Engineer: A lone aspartate sits among the largely hydrophobic helical residues of this site, on a putative TetR family transcriptional regulator from Sphingomonadales. The binder is a 64-residue minibinder.

Target sequence: MTGISATMPPRRNGRPRREDAARKIVQLLDTAAEIFIRDGYAGASIDRIAAAAGVGKPTIYARFGSKANLLKMVIEHILENRLVAIDDRITACTAEEGLKEQLANIITASTEPMFVGIFRLFLTEANNFPEIFAAFHSTTELQSKRLLIEHLARHREFDSLKASREETAGILLDMVSALVVMTSVRSDSHQTLSARQEASRIVDVILHGLLPAQIPSP

Starting binder: SRELRRAVVLYLMEYARDLAEVFLRIFGRSESPRSIEEVAEQIVRFQLSSDPELADLYEEIMRE

Analyst: Both the structures and the changes in binding come from a model's predictions, not from measurement. The starting binder, which has no reliable placement on the target, is our template until a mutant is predicted to do better.

Engineer: What does L12->F + R34->Y + P52->L do to the binder?

Analyst: It is predicted to be harmful. Each of the three helices gains a hydrophobic or aromatic side chain, but the placement stays uncertain, so no contacts explain the loss.

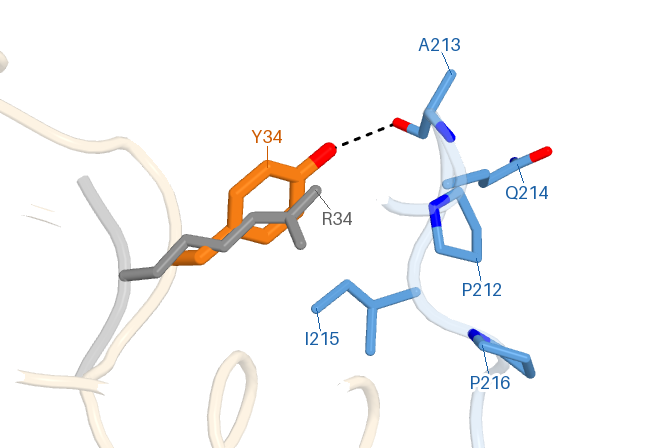
Binder mutation R34->Y, with the old side chain gray and the new one orange, is shown with target residues P212 to P216 in blue. Only one of the repeated predictions is pictured each time, with dashes for its possible hydrogen bonds; the discussion ignores those that don't recur across predictions.

Engineer: And R29->F + Q47->S + L54->Y?

Analyst: That set is computed to be unfavorable. It removes a loop charge, shortens a helix 2 side chain and adds a ring to helix 3. Without a dependable pose, I cannot say which matters.

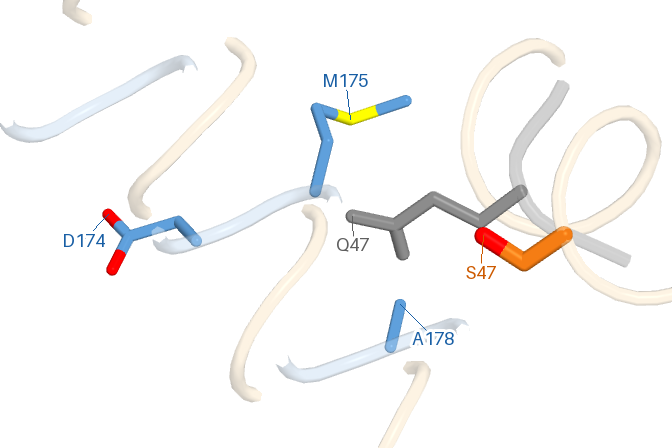
Q47->S is shown with target D174, M175 and A178.

Engineer: How about R5->K + R34->L + L48->K?

Analyst: The prediction is harmful. Helix 1 keeps its charge, while helix 2 trades a positive charge for leucine at one position and the reverse at another. The binder still has no clear position.

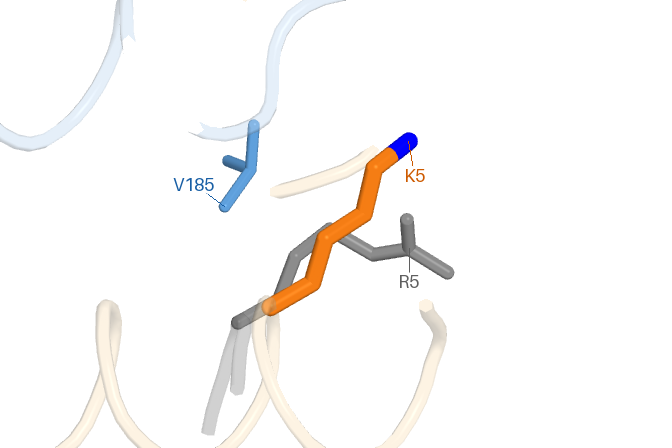
R5->K appears with target V185.

Engineer: What comes of L4->I + F46->Q + Q47->G?

Analyst: It is computed to be unfavorable. Besides the conservative swap in helix 1, helix 2 loses an aromatic ring and gains a glycine, which might weaken that helix. The pose is too uncertain to tell.

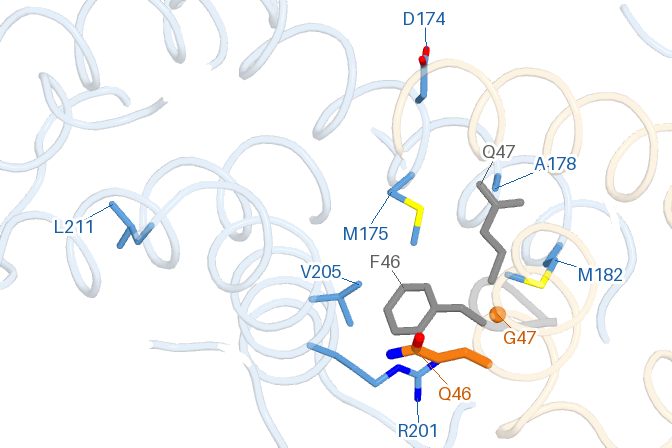
F46->Q + Q47->G is drawn with target residues including M175, A178, R201 and V205.

Engineer: What about S50->D alone?

Analyst: It is predicted to be harmless, with no real gain, so it is not kept. A negative charge in the loop before helix 3 leaves the placement unresolved.

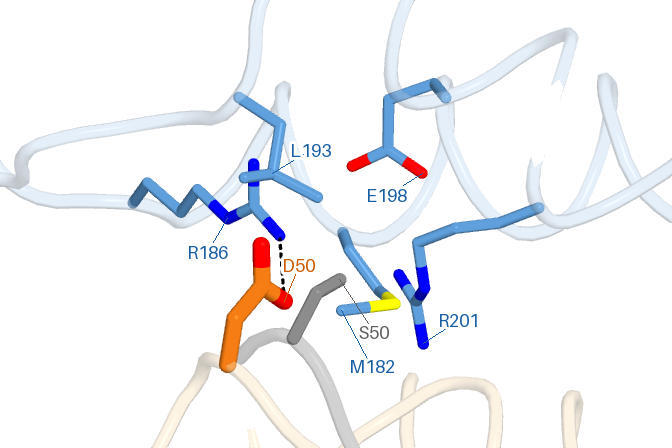
S50->D is shown with target residues including R186, E198 and R201.

Engineer: And L54->R?

Analyst: Arginine there is predicted to be harmful. This helix 3 position may tolerate charge poorly, though there are no trustworthy contacts to confirm it.

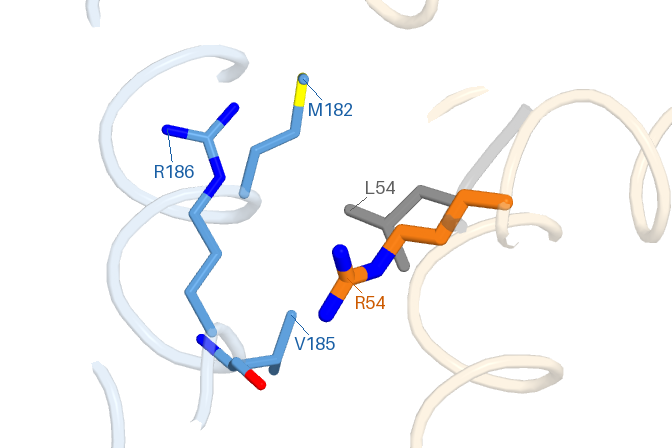
L54->R appears with target M182, V185 and R186.

Engineer: How does R34->V fare?

Analyst: The computed effect is unfavorable. A long, charged side chain in helix 2 becomes short and branched, and neither version has a settled pose.

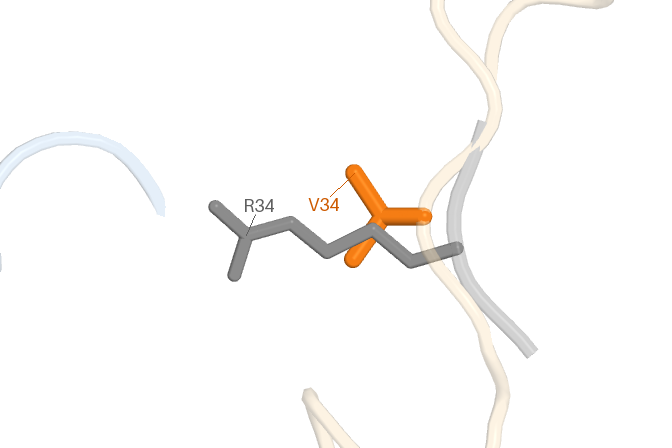
R34->V is shown with the old binder laid onto the new pose and no target residue near enough to draw.

Engineer: And R34->K?

Analyst: Lysine is predicted to be harmless, but no better. Tyrosine, leucine and valine here all occur in poorer mutants, so positive charge may be useful, although only valine is tested alone among those three. The pose remains uncertain, and the starting binder is still the template.

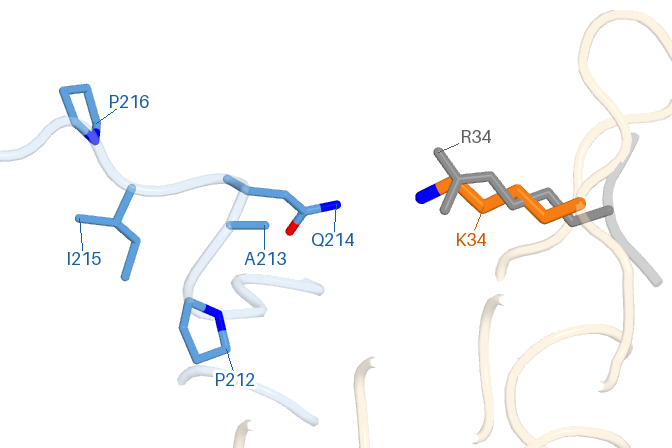
R34->K is drawn with target P212 to P216.

Engineer: What does Y11->I do?

Analyst: It is computed to be neutral and is not carried forward. Replacing this helix 1 ring with a smaller aliphatic group brings no definite placement.

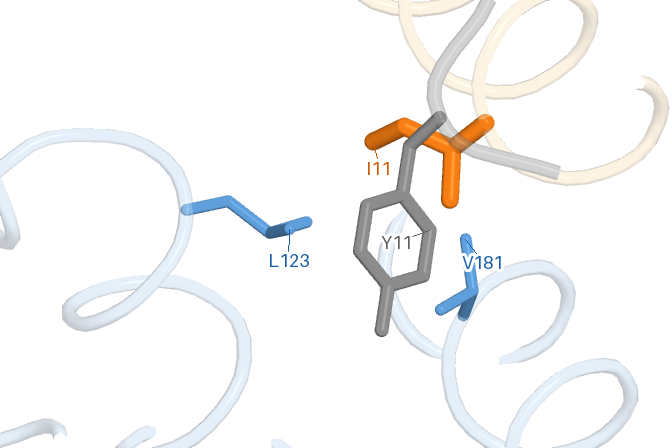
Y11->I appears with target L123 and V181.

Engineer: What about Y15->K + L19->E + L54->F?

Analyst: This mutant is predicted to be very helpful and becomes the template. The binder now has a defined pose, with F54 in helix 3 resting against target M182 and V185, a hydrophobic patch that plausibly suits a phenyl ring. In helix 1, K15 makes no consistent target contact, and E19 lies against target D174 despite their shared negative charge. F54 offers the easiest explanation, but the three mutations arrive together, so none can take the credit.

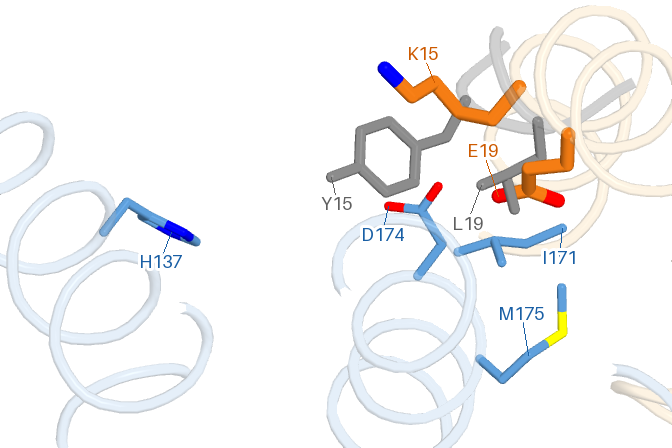
L19->E + Y15->K is shown with target H137, I171, D174 and M175.

Engineer: How does F23->Y compare with that template?

Analyst: It is computed to be favorable, and it is kept. Either ring at this helix 1 position sits against target V205, I206, G209 and L211. Tyrosine adds hydrogen bonds to the backbone of G209 and L211, so the gain probably comes from satisfying polar groups in that loop without sacrificing packing. Binder Q42 also picks up a contact with target A213.

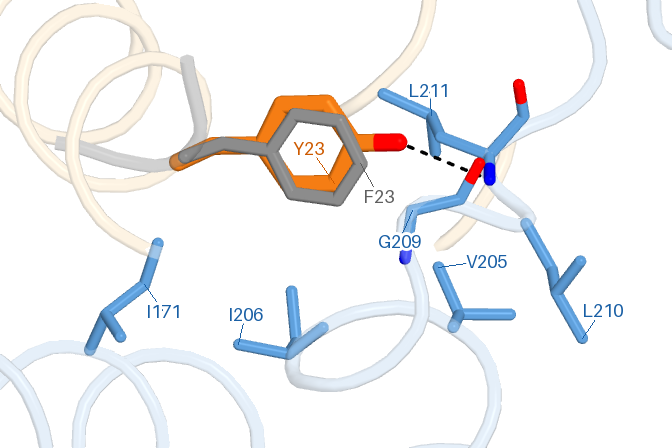
F23->Y is drawn with target residues including V205, I206, G209 and L211.

Engineer: And F27->H + L48->V + S50->D?

Analyst: Together they are predicted to be helpful, and all three join the template. In helix 1, F27 contacts only target G209, whereas H27 hydrogen bonds to the I206 backbone and lies along L207, H208 and G209. The shorter V48 in helix 2 largely withdraws from target M182. In the loop, S50 only grazes target E198 and R201, while D50 forms a salt bridge with R201, close to the like-charged E198.

Elsewhere, binder I26 gains target T168, and Q42 loses A213. The new polar bonds may outweigh the lost packing, but their contributions are not separated.

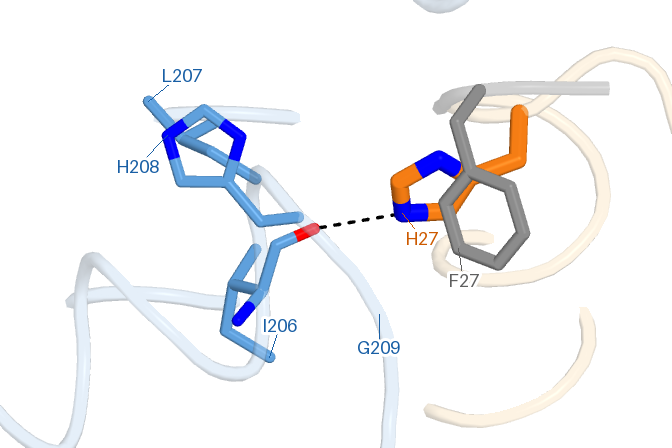
F27->H appears with target I206, L207, H208 and G209.

Engineer: What happens with F46->H?

Analyst: It is computed to be unfavorable, so F46 stays. From helix 2, the phenylalanine nestles among target M175, R201, I202 and V205. Histidine retains R201 and V205, including the backbone hydrogen bond to R201, but loses M175 and I202. Binder E19 and I43 also lose contact with M175. A smaller, more polar ring probably fills this hydrophobic spot less well.

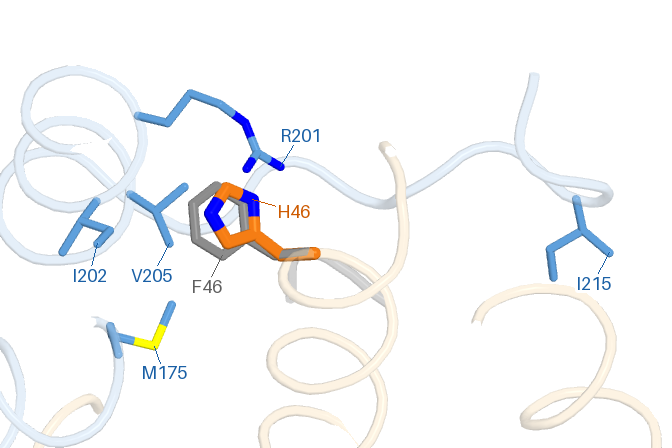
F46->H is shown with target M175, R201, I202, V205 and I215.

Engineer: How about R25->Q + G28->N + F46->N?

Analyst: That combination is predicted to be very harmful and is dropped. Q25 in helix 1 still meets target A163, but has a hydrogen bond to E167 where arginine has a salt bridge. Loop position 28 only brushes target K162 either way. N46 gives up all of phenylalanine's contacts and touches target L210 instead.

Other contacts shift too. Binder E19 loses target M175, Y23 trades I206 for V205, and I26 loses its backbone hydrogen bond with K162. Binder R5 and H27 gain hydrogen bonds to the target backbone at V185 and V205, respectively. Given the histidine result, losing F46 likely contributes, though the other mutations may add to the damage.

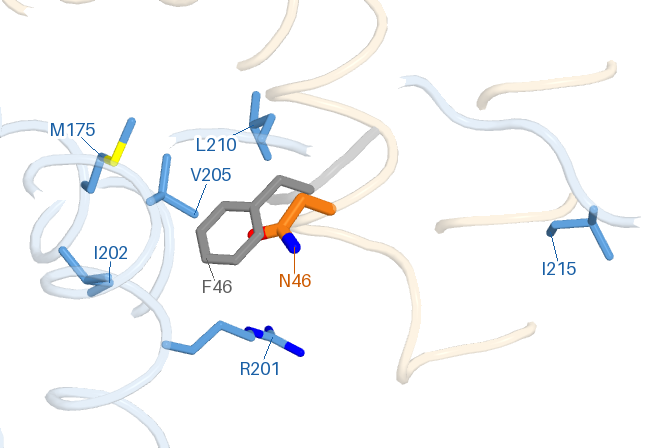
F46->N is drawn with target residues including M175, I202, V205 and L210.

Engineer: What does E19->D + I43->E + D51->P give?

Analyst: The computed result is strongly unfavorable, leaving the template unchanged. The shorter D19 keeps target I171 and stays near the negative D174, but no longer reaches M175. In helix 2, E43 puts a charge against M175 in place of a hydrophobic isoleucine. In the loop, P51 removes the salt bridge to target R186, and neighboring D50 loses both its bridge to R201 and its closeness to E198. Poorer packing and a disturbed loop could both contribute.

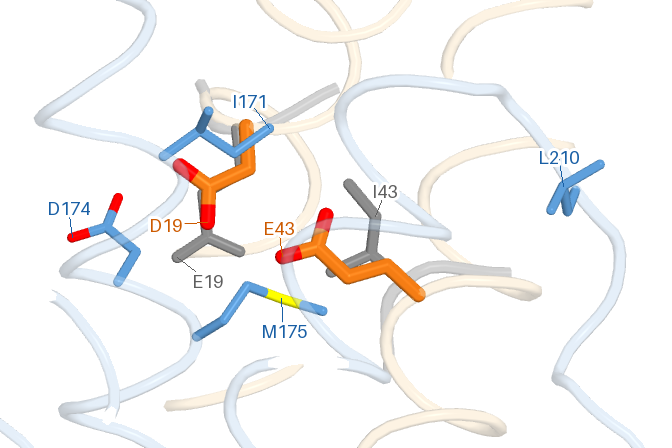
E19->D + I43->E appears with target I171, D174, M175 and L210.

Engineer: And D50->L?

Analyst: Leucine is predicted to be harmless, with no advantage, so D50 stays. The salt bridge to target R201 goes, but so does the like charge near E198, and L50 leans on target L193 and R201. Binder R34 also gains target A213. These effects may roughly cancel.

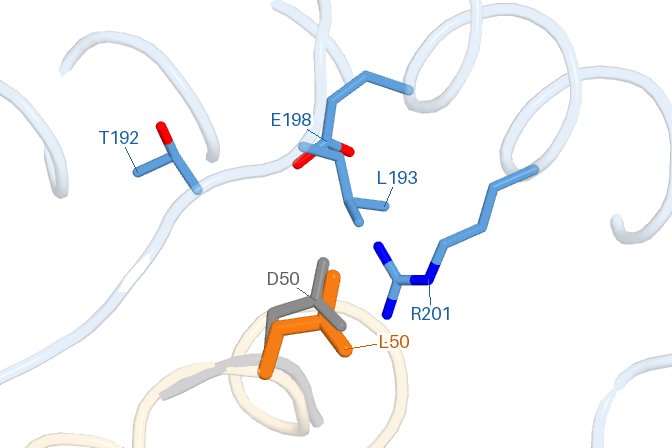
D50->L is shown with target T192, L193, E198 and R201.

Engineer: Which design comes out best overall?

Analyst: The template carrying Y15->K + L19->E + F23->Y + F27->H + L48->V + S50->D + L54->F. It is predicted to bind far better than the start, with a confidently modelled interface.

Final binder: SRELRRAVVLYLMEKARDEAEVYLRIHGRSESPRSIEEVAEQIVRFQVSDDPEFADLYEEIMRE

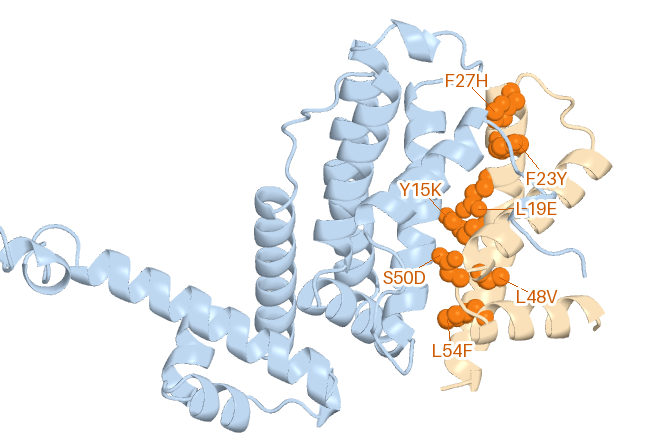
The whole final complex shows the target in pale blue, the binder in pale orange, and side chains that differ from the start as orange spheres.

Engineer: So what does this target want from a binder?

Analyst: The predictions favor hydrophobic side chains along its helices. Binder F46 covers target M175, I202 and V205, I43 also meets M175, and F54 covers M182 and V185. Binder L4, V8 and L12 add packing between target A178 and V185.

Around target I206 to L211, they favor rings that also hydrogen bond to backbone. The clearest case is binder Y23, whose partner in the final model is L210, while H27 is supported only as part of a group.

Binder R25 and D51 pair with the opposite charges of target E167 and R186, though neither is tested alone. Position 50 accepts aspartate or leucine, and E19 beside target D174 is tolerated without being shown to help.

The predictions argue against a smaller polar residue at binder position 46 and, less directly, against a charge at 43 or 54 or a proline at 51.